User: A tyrosine sits in a loop of the target, a dinitrogenase iron-molybdenum cofactor protein or one domain of it, with histidines nearby. How does this minibinder meet it?

The target sequence is MSMKVAIACTLGKVAEHFGYCEKFVIYEIEAGKIKSKEEVKNPGHVPGYLPKFLKEKGVDIVIAGGIGPRAINLLNSFNIKVISRVSGNEKEVIENFLKGELKEMSRSCKE

The starting binder is SNLSRQEIRELRAEIRELKRVLRELKRNIRRESSPSNKRRYMEMYRKFRRDLIRFQIELFRAQ

Computed backbone of the complex, before any changes:
Amino acid sequence: MSMKVAIACTLGKVAEHFGYCEKFVIYEIEAGKIKSKEEVKNPGHVPGYLPKFLKEKGVDIVIAGGIGPRAINLLNSFNIKVISRVSGNEKEVIENFLKGELKEMSRSCKE
Amino acid sequence: SNLSRQEIRELRAEIRELKRVLRELKRNIRRESSPSNKRRYMEMYRKFRRDLIRFQIELFRAQ
């Protein structure tokens, strides 16, 4: 079984805002290893569109610096886990995620 | 038809956040010395300014 992790990114770093990033870097992970990497430019922000777009891409987890409450609600309704308050180089972030060292710090209290 | 009271509050919050994002992008464009990075920031700015206008129209229509 594989899973997909999307990181909202601007200039190679985790974006401070999910909806206003440059691109999404989508990692397909299988057996704890990166199977593939896809980079998708942010298609623009229409209300409710980005969570649905990521759902249609098969994303299971979204990582960003910050995510607004409307987007969190939609992502959760699609069973997409949100990991927020993350910063730094996106390659380091995915490596830390794979090691189980990336802590979730969601302010949304999605718990 | 019209947005709920909660939806209007969420739209206003989104507009405030988007305005903050656009200010940061302007600062990044001024600070950035790399021509290619500056162009990437400018592309983001243009894209999200269109989003702001769209959200402001949606809010106007809901009131």

Expert: Both binder helices reach that residue, Tyr20, with Leu18 and Val21 on the first and Phe48 on the second resting against it. All structures and binding effects here are computed estimates, untested by experiment.

User: In the binder, what about glutamate in place of Arg40 and lysine in place of Met44?

Expert: Arg40 lies against target Leu11 and pairs with Glu22, while Met44 covers target Thr10, Cys21 and Glu22. The modelled interaction gets much weaker. No reliable pose emerges, perhaps because a salt bridge becomes a repulsion and a snug nonpolar side chain becomes charged.

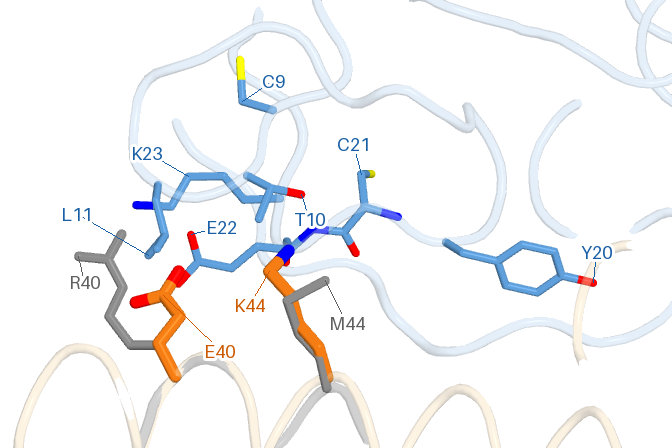
Glutamate at 40 and lysine at 44, overlaid on the earlier pose near target Leu11 and Glu22, with old side chains gray, new ones orange and target residues blue. The close-ups each come from a single predicted structure, whose polar contacts are dashed; the discussion ignores those that don't recur across predictions.

User: Valine in place of Tyr41 and leucine in place of Phe55?

Expert: Tyr41 rests on target Leu11, and Phe55 on target His45 and Pro47. This design has a weaker modelled interaction. Valine only grazes Leu11 and leucine keeps just Pro47, so the smaller side chains probably cover too little surface.

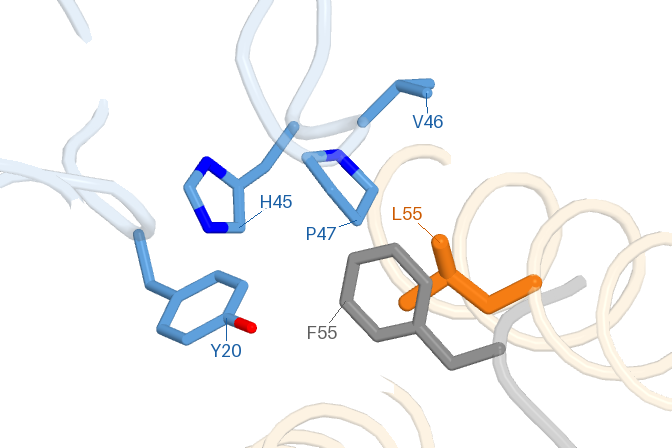
Leucine at 55 near target His45 and Pro47.

User: Aspartate in place of Glu14 and lysine in place of Glu17?

Expert: Glu14 hydrogen-bonds to target Tyr20 and His45, and Glu17 to target His17. The modelled interaction gets stronger, making this the running best. Asp14 forms a salt bridge with target Arg70, and Lys17 lies on target Tyr20 and pairs with the terminal Glu111. Binder Val21 and Glu24 also pick up target His17. Better charge matching may explain the gain, though neither mutation is isolated.

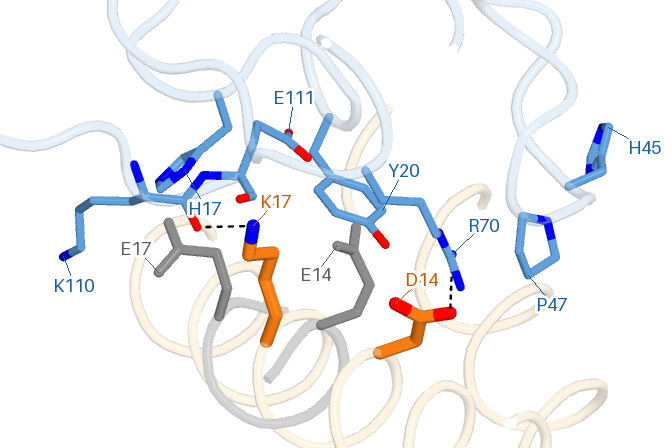
Aspartate at 14 and lysine at 17 among target Tyr20, Arg70 and Glu111.

User: From there, aspartate in place of Glu10 and glutamine in place of Asp51?

Expert: Glu10 pairs with target Arg70, and Asp51 leans on target His45, hydrogen-bonding to its backbone. The result is a stronger modelled interaction, so both mutations join the running best. The salt bridge and backbone bond persist, but positions 51 and 55 stop packing on His45 and binder Arg54 loses its bond there. These contacts do not explain the gain.

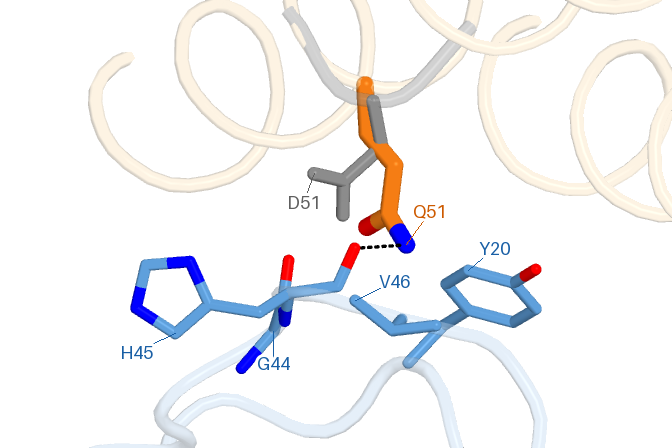
Glutamine at 51 near target Gly44 and His45.

User: Glutamate in place of Lys17 and phenylalanine in place of Lys47?

Expert: In the running best, Lys17 lies across target His17 and Tyr20, and Lys47 bonds to the backbone of target Asn42. The modelled interaction weakens sharply. The binder shifts, taking Glu17 to target Gly66 through Gly68 and Arg85. Phe47 reaches target Tyr20 and His45, but binder Leu18 and Val21 leave Tyr20 and Asp10 loses its salt bridge. The new contacts apparently cannot make up for those.

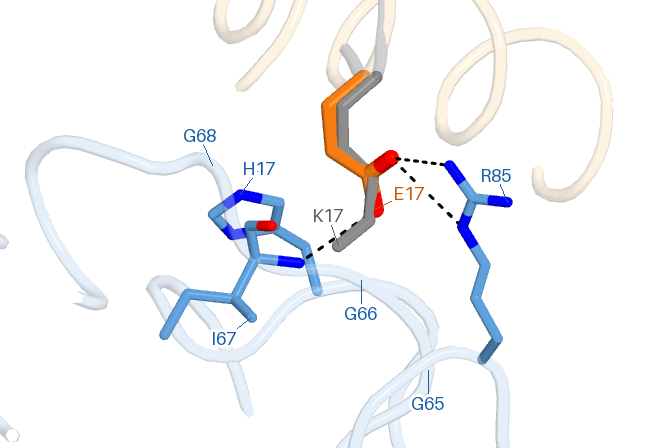
Glutamate at 17 near target Ile67 and Arg85, with the old binder overlaid on the new pose.

User: Glycine in place of Ser33 and methionine in place of Arg54?

Expert: Neither Ser33, in the binder's loop, nor Arg54 now has a lasting target contact. The modelled interaction is essentially unchanged, and the running best stays. The replacements make no steady contact either, which probably explains the tolerance.

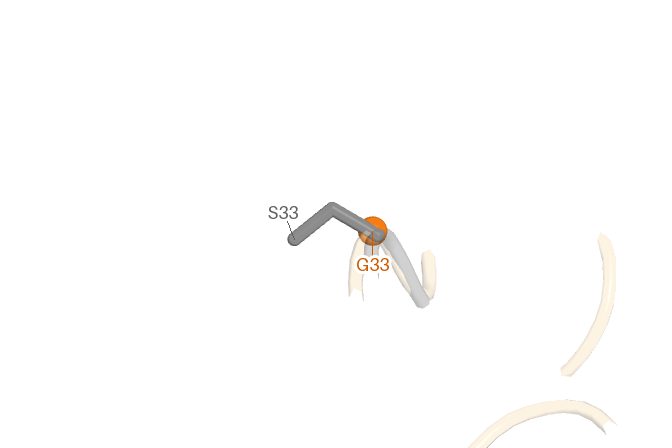
Glycine at 33, with no target residue close enough to draw.

User: Tryptophan in place of Asp10 and methionine in place of Tyr41?

Expert: Asp10 pairs with target Arg70, and Tyr41 covers target Leu11. Together the mutations weaken the modelled interaction. Both replacements still touch those partners, but tryptophan cannot form the salt bridge, a plausible cost. Binder Glu24 also stops packing on target His17.

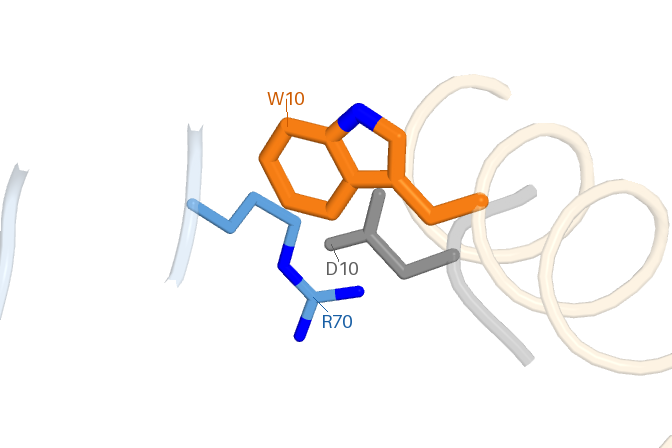
Tryptophan at 10 beside target Arg70.

User: Phenylalanine in place of Asp14 and glutamine in place of Met44?

Expert: Asp14 also pairs with target Arg70, while Met44 sits over target Thr10, Cys21 and Glu22. The modelled interaction gets far weaker. There is no dependable pose to inspect, but losing a charge pair and making a packing residue polar could each hurt.

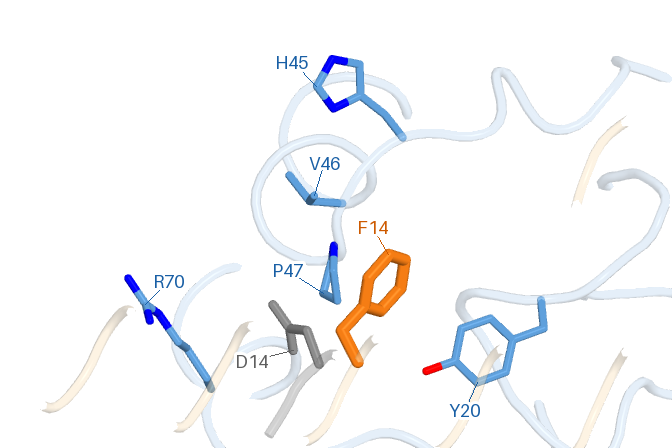
Phenylalanine at 14 near target Tyr20, His45 and Arg70.

User: Tyrosine in place of Leu18 and methionine in place of Tyr41?

Expert: Leu18 touches target Tyr20, and Tyr41 target Leu11. A much weaker modelled interaction follows, with the binder's placement uncertain. Methionine at 41 allowed a pose earlier, so I suspect the larger ring at 18 crowds Tyr20.

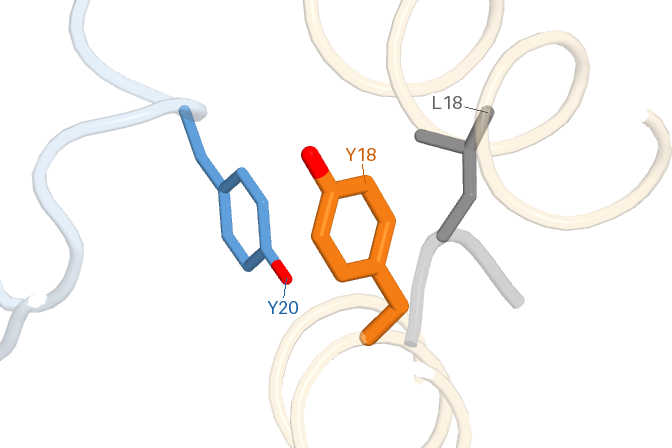
Tyrosine at 18 beside target Tyr20.

User: Proline in place of Arg40 and isoleucine in place of Phe55?

Expert: Arg40 meets target Leu11 and Glu22, and Phe55 rests on target Pro47. The modelled interaction weakens greatly. Proline keeps Leu11 and binder Tyr41 gains target Thr10, but the salt bridge goes and isoleucine finds no steady partner. Proline may also strain the helix, since it lacks a backbone hydrogen-bond donor.

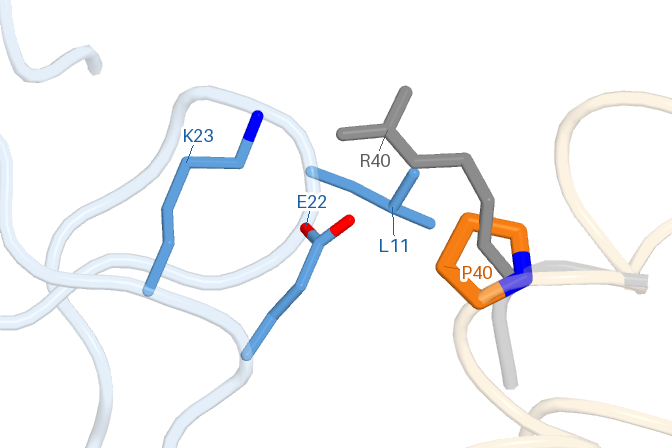
Proline at 40 near target Leu11, Glu22 and Lys23.

User: Histidine in place of Arg40 and histidine in place of Gln51?

Expert: Arg40 pairs with target Glu22, and Gln51 bonds to the backbone of target His45. Here the modelled interaction is far weaker, without a trustworthy pose. Histidine is shorter than arginine and mostly uncharged, so it probably substitutes poorly at 40, though position 51 may contribute.

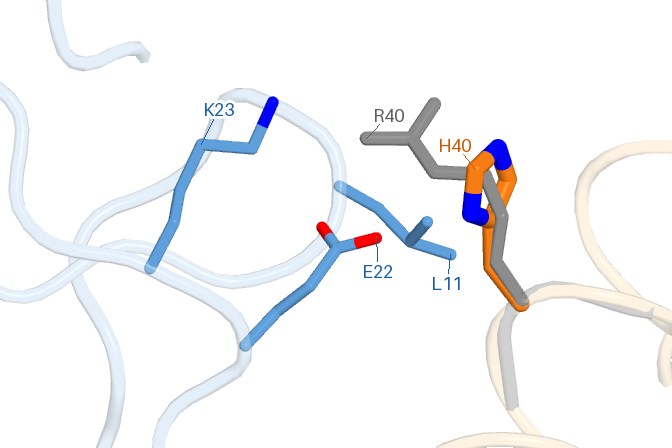
Histidine at 40, overlaid on the earlier pose near target Leu11 and Glu22.

User: Glycine in place of Met44 and alanine in place of Phe55?

Expert: Met44 covers target Thr10, Cys21 and Glu22, and Phe55 covers target Pro47. The modelled interaction gets much weaker, and no placement is convincing. Both mutations strip away nonpolar surface, and glycine may loosen the helix too.

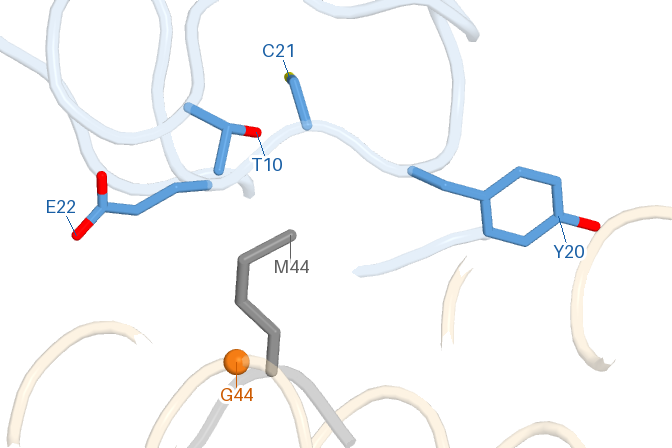
Glycine at 44 near target Thr10, Cys21 and Glu22.

User: Arginine in place of Lys17 and arginine in place of Glu24?

Expert: Lys17 spans target His17 and Tyr20, while Glu24 bonds to His17 close to the like-charged target Glu16. This pair leaves the modelled interaction far weaker. Arg24 does pair with Glu16, but it and binder Val21 lose His17. Arg17 keeps lysine's packing while coming near the positive target Arg70. That repulsion and the lost histidine contacts may outweigh the new salt bridge.

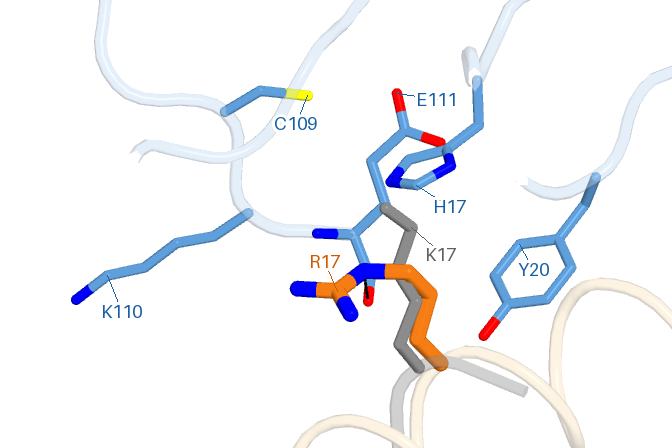
Arginine at 17 near target His17 and Tyr20.

User: Glutamate in place of Lys17 and tryptophan in place of Phe55?

Expert: Lys17 lies on target His17 and Tyr20, and Phe55 on target Pro47. The modelled interaction weakens steeply. The binder again shifts, bringing Glu17 to target Gly66 and Ile67, while Trp55 merely brushes target Arg70. Both shifted designs share Glu17, which implicates it. The starting binder has it too, so the trouble may depend on neighbours such as Asp10 and Asp14.

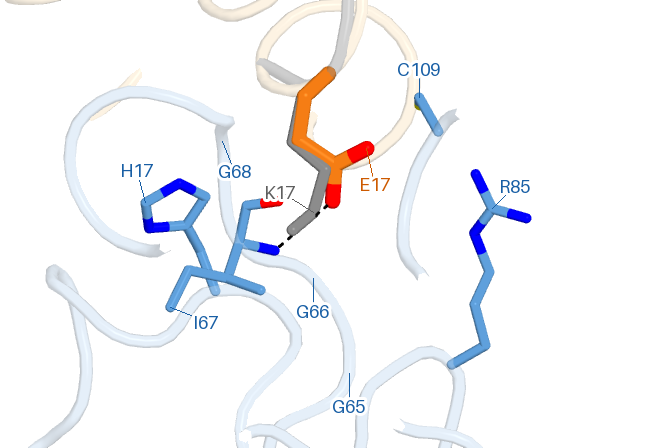
Glutamate at 17 near target Gly66 and Ile67, with the old binder overlaid on the new pose.

User: Asparagine in place of Tyr41 and tryptophan in place of Phe55?

Expert: Tyr41 and Phe55 cover target Leu11 and Pro47, respectively. The outcome is a much weaker modelled interaction, with no reliable pose. Small, polar asparagine probably suits leucine poorly, and tryptophan may not fit where phenylalanine does.

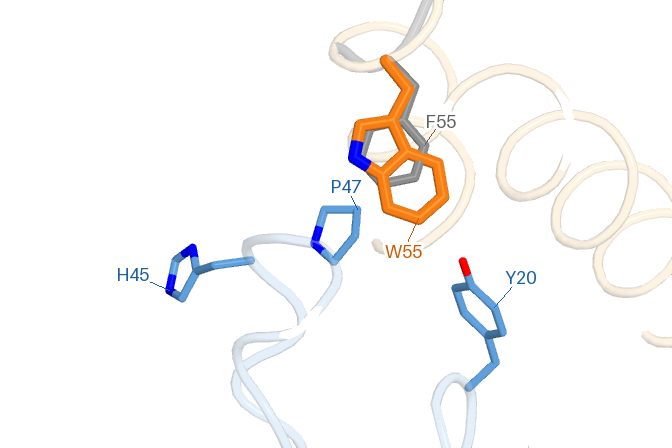
Tryptophan at 55, overlaid on the earlier pose near target His45 and Pro47.

User: Aspartate in place of Glu24 and aspartate in place of Glu43?

Expert: Glu24 bonds to and rests on target His17, whereas Glu43 now only skims target Lys41. The modelled interaction gets weaker. Neither aspartate holds a steady contact. The charges are unchanged, so the shorter reach is a likely cause.

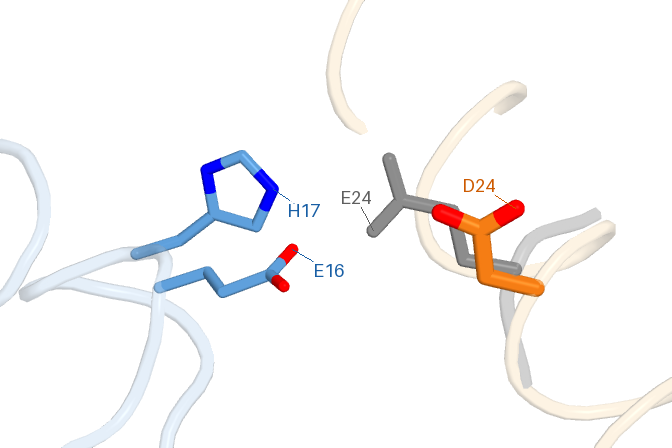
Aspartate at 24 near target Glu16 and His17.

User: Phenylalanine in place of Leu18 and phenylalanine in place of Tyr41?

Expert: Leu18 sits against target Tyr20, and Tyr41 against target Leu11. The modelled interaction comes out far weaker, and the pose is unresolved. Position 41 loses only a hydroxyl, so crowding by a ring at 18 again seems plausible, although both designs with that ring also alter 41.

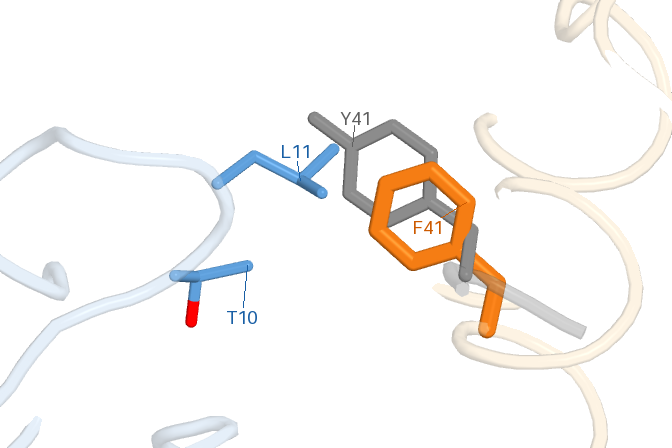
Phenylalanine at 41 near target Thr10 and Leu11.

User: Aspartate in place of Glu43 and leucine in place of Phe48?

Expert: Glu43 just reaches target Lys41, and Phe48 presses on target Tyr20. These mutations make the modelled interaction much weaker. Asp43 has no lasting partner, and Leu48 touches target Tyr20 and His45. Meanwhile binder Met44 loses target Cys21 and Lys47 loses target Asn42, hinting that the ring helps seat this helix.

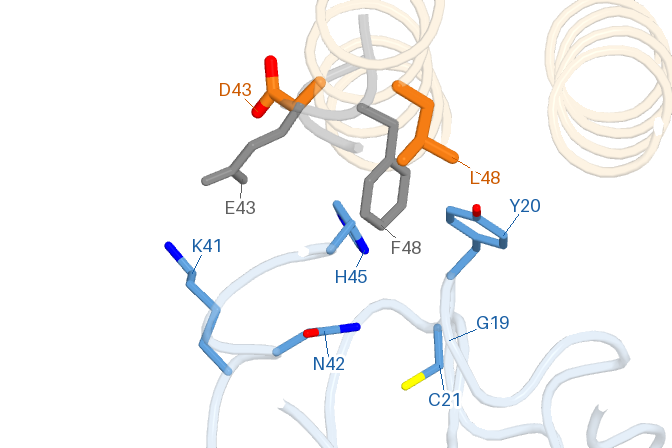
Aspartate at 43 and leucine at 48 near target Tyr20, Lys41 and His45.

User: Phenylalanine in place of Arg40 and isoleucine in place of Met44?

Expert: Arg40 engages target Leu11 and Glu22, and Met44 lies over target Thr10, Cys21 and Glu22. The modelled interaction weakens markedly, leaving no credible pose. Being nonpolar is apparently not enough: phenylalanine cannot pair with Glu22, and branched isoleucine lacks methionine's flexible reach.

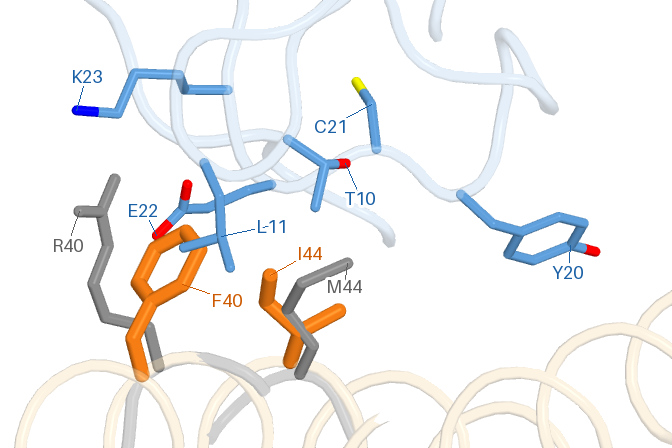
Phenylalanine at 40 and isoleucine at 44, overlaid on the earlier pose near target Leu11, Cys21 and Glu22.

User: Which design is best overall, and what does this target want?

Expert: The best carries Asp10, Asp14, Lys17 and Gln51, with a confidently predicted interface and a far stronger modelled interaction than the start.

Its sequence is SNLSRQEIRDLRADIRKLKRVLRELKRNIRRESSPSNKRRYMEMYRKFRRQLIRFQIELFRAQ

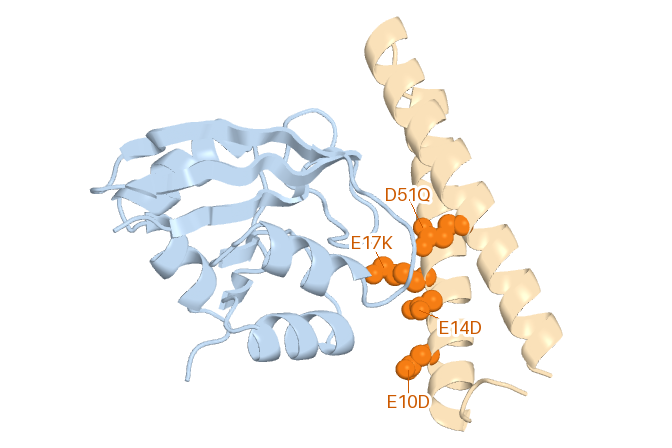
The final complex, with the target pale blue, the binder pale orange and side chains that differ from the start as orange spheres.

Mutations come in pairs, so individual preferences are inferences. On the first helix, the predictions favor short acids at 10 and 14 facing target Arg70, lysine at 17 with compact Leu18 and Val21 around target Tyr20, and a glutamate at 24 long enough to reach target His17.

On the second helix, they favor arginine at 40 for target Glu22, tyrosine at 41 over target Leu11, and flexible methionine at 44 against target Thr10 and Cys21. Phenylalanines at 48 and 55 cover target Tyr20 and Pro47, while Lys47 and Gln51 hydrogen-bond to the target's backbone.

They disfavor rings at 18, glutamate or arginine at 17 in this setting, shrinking the aromatic side chains, and giving up Arg40 or Met44.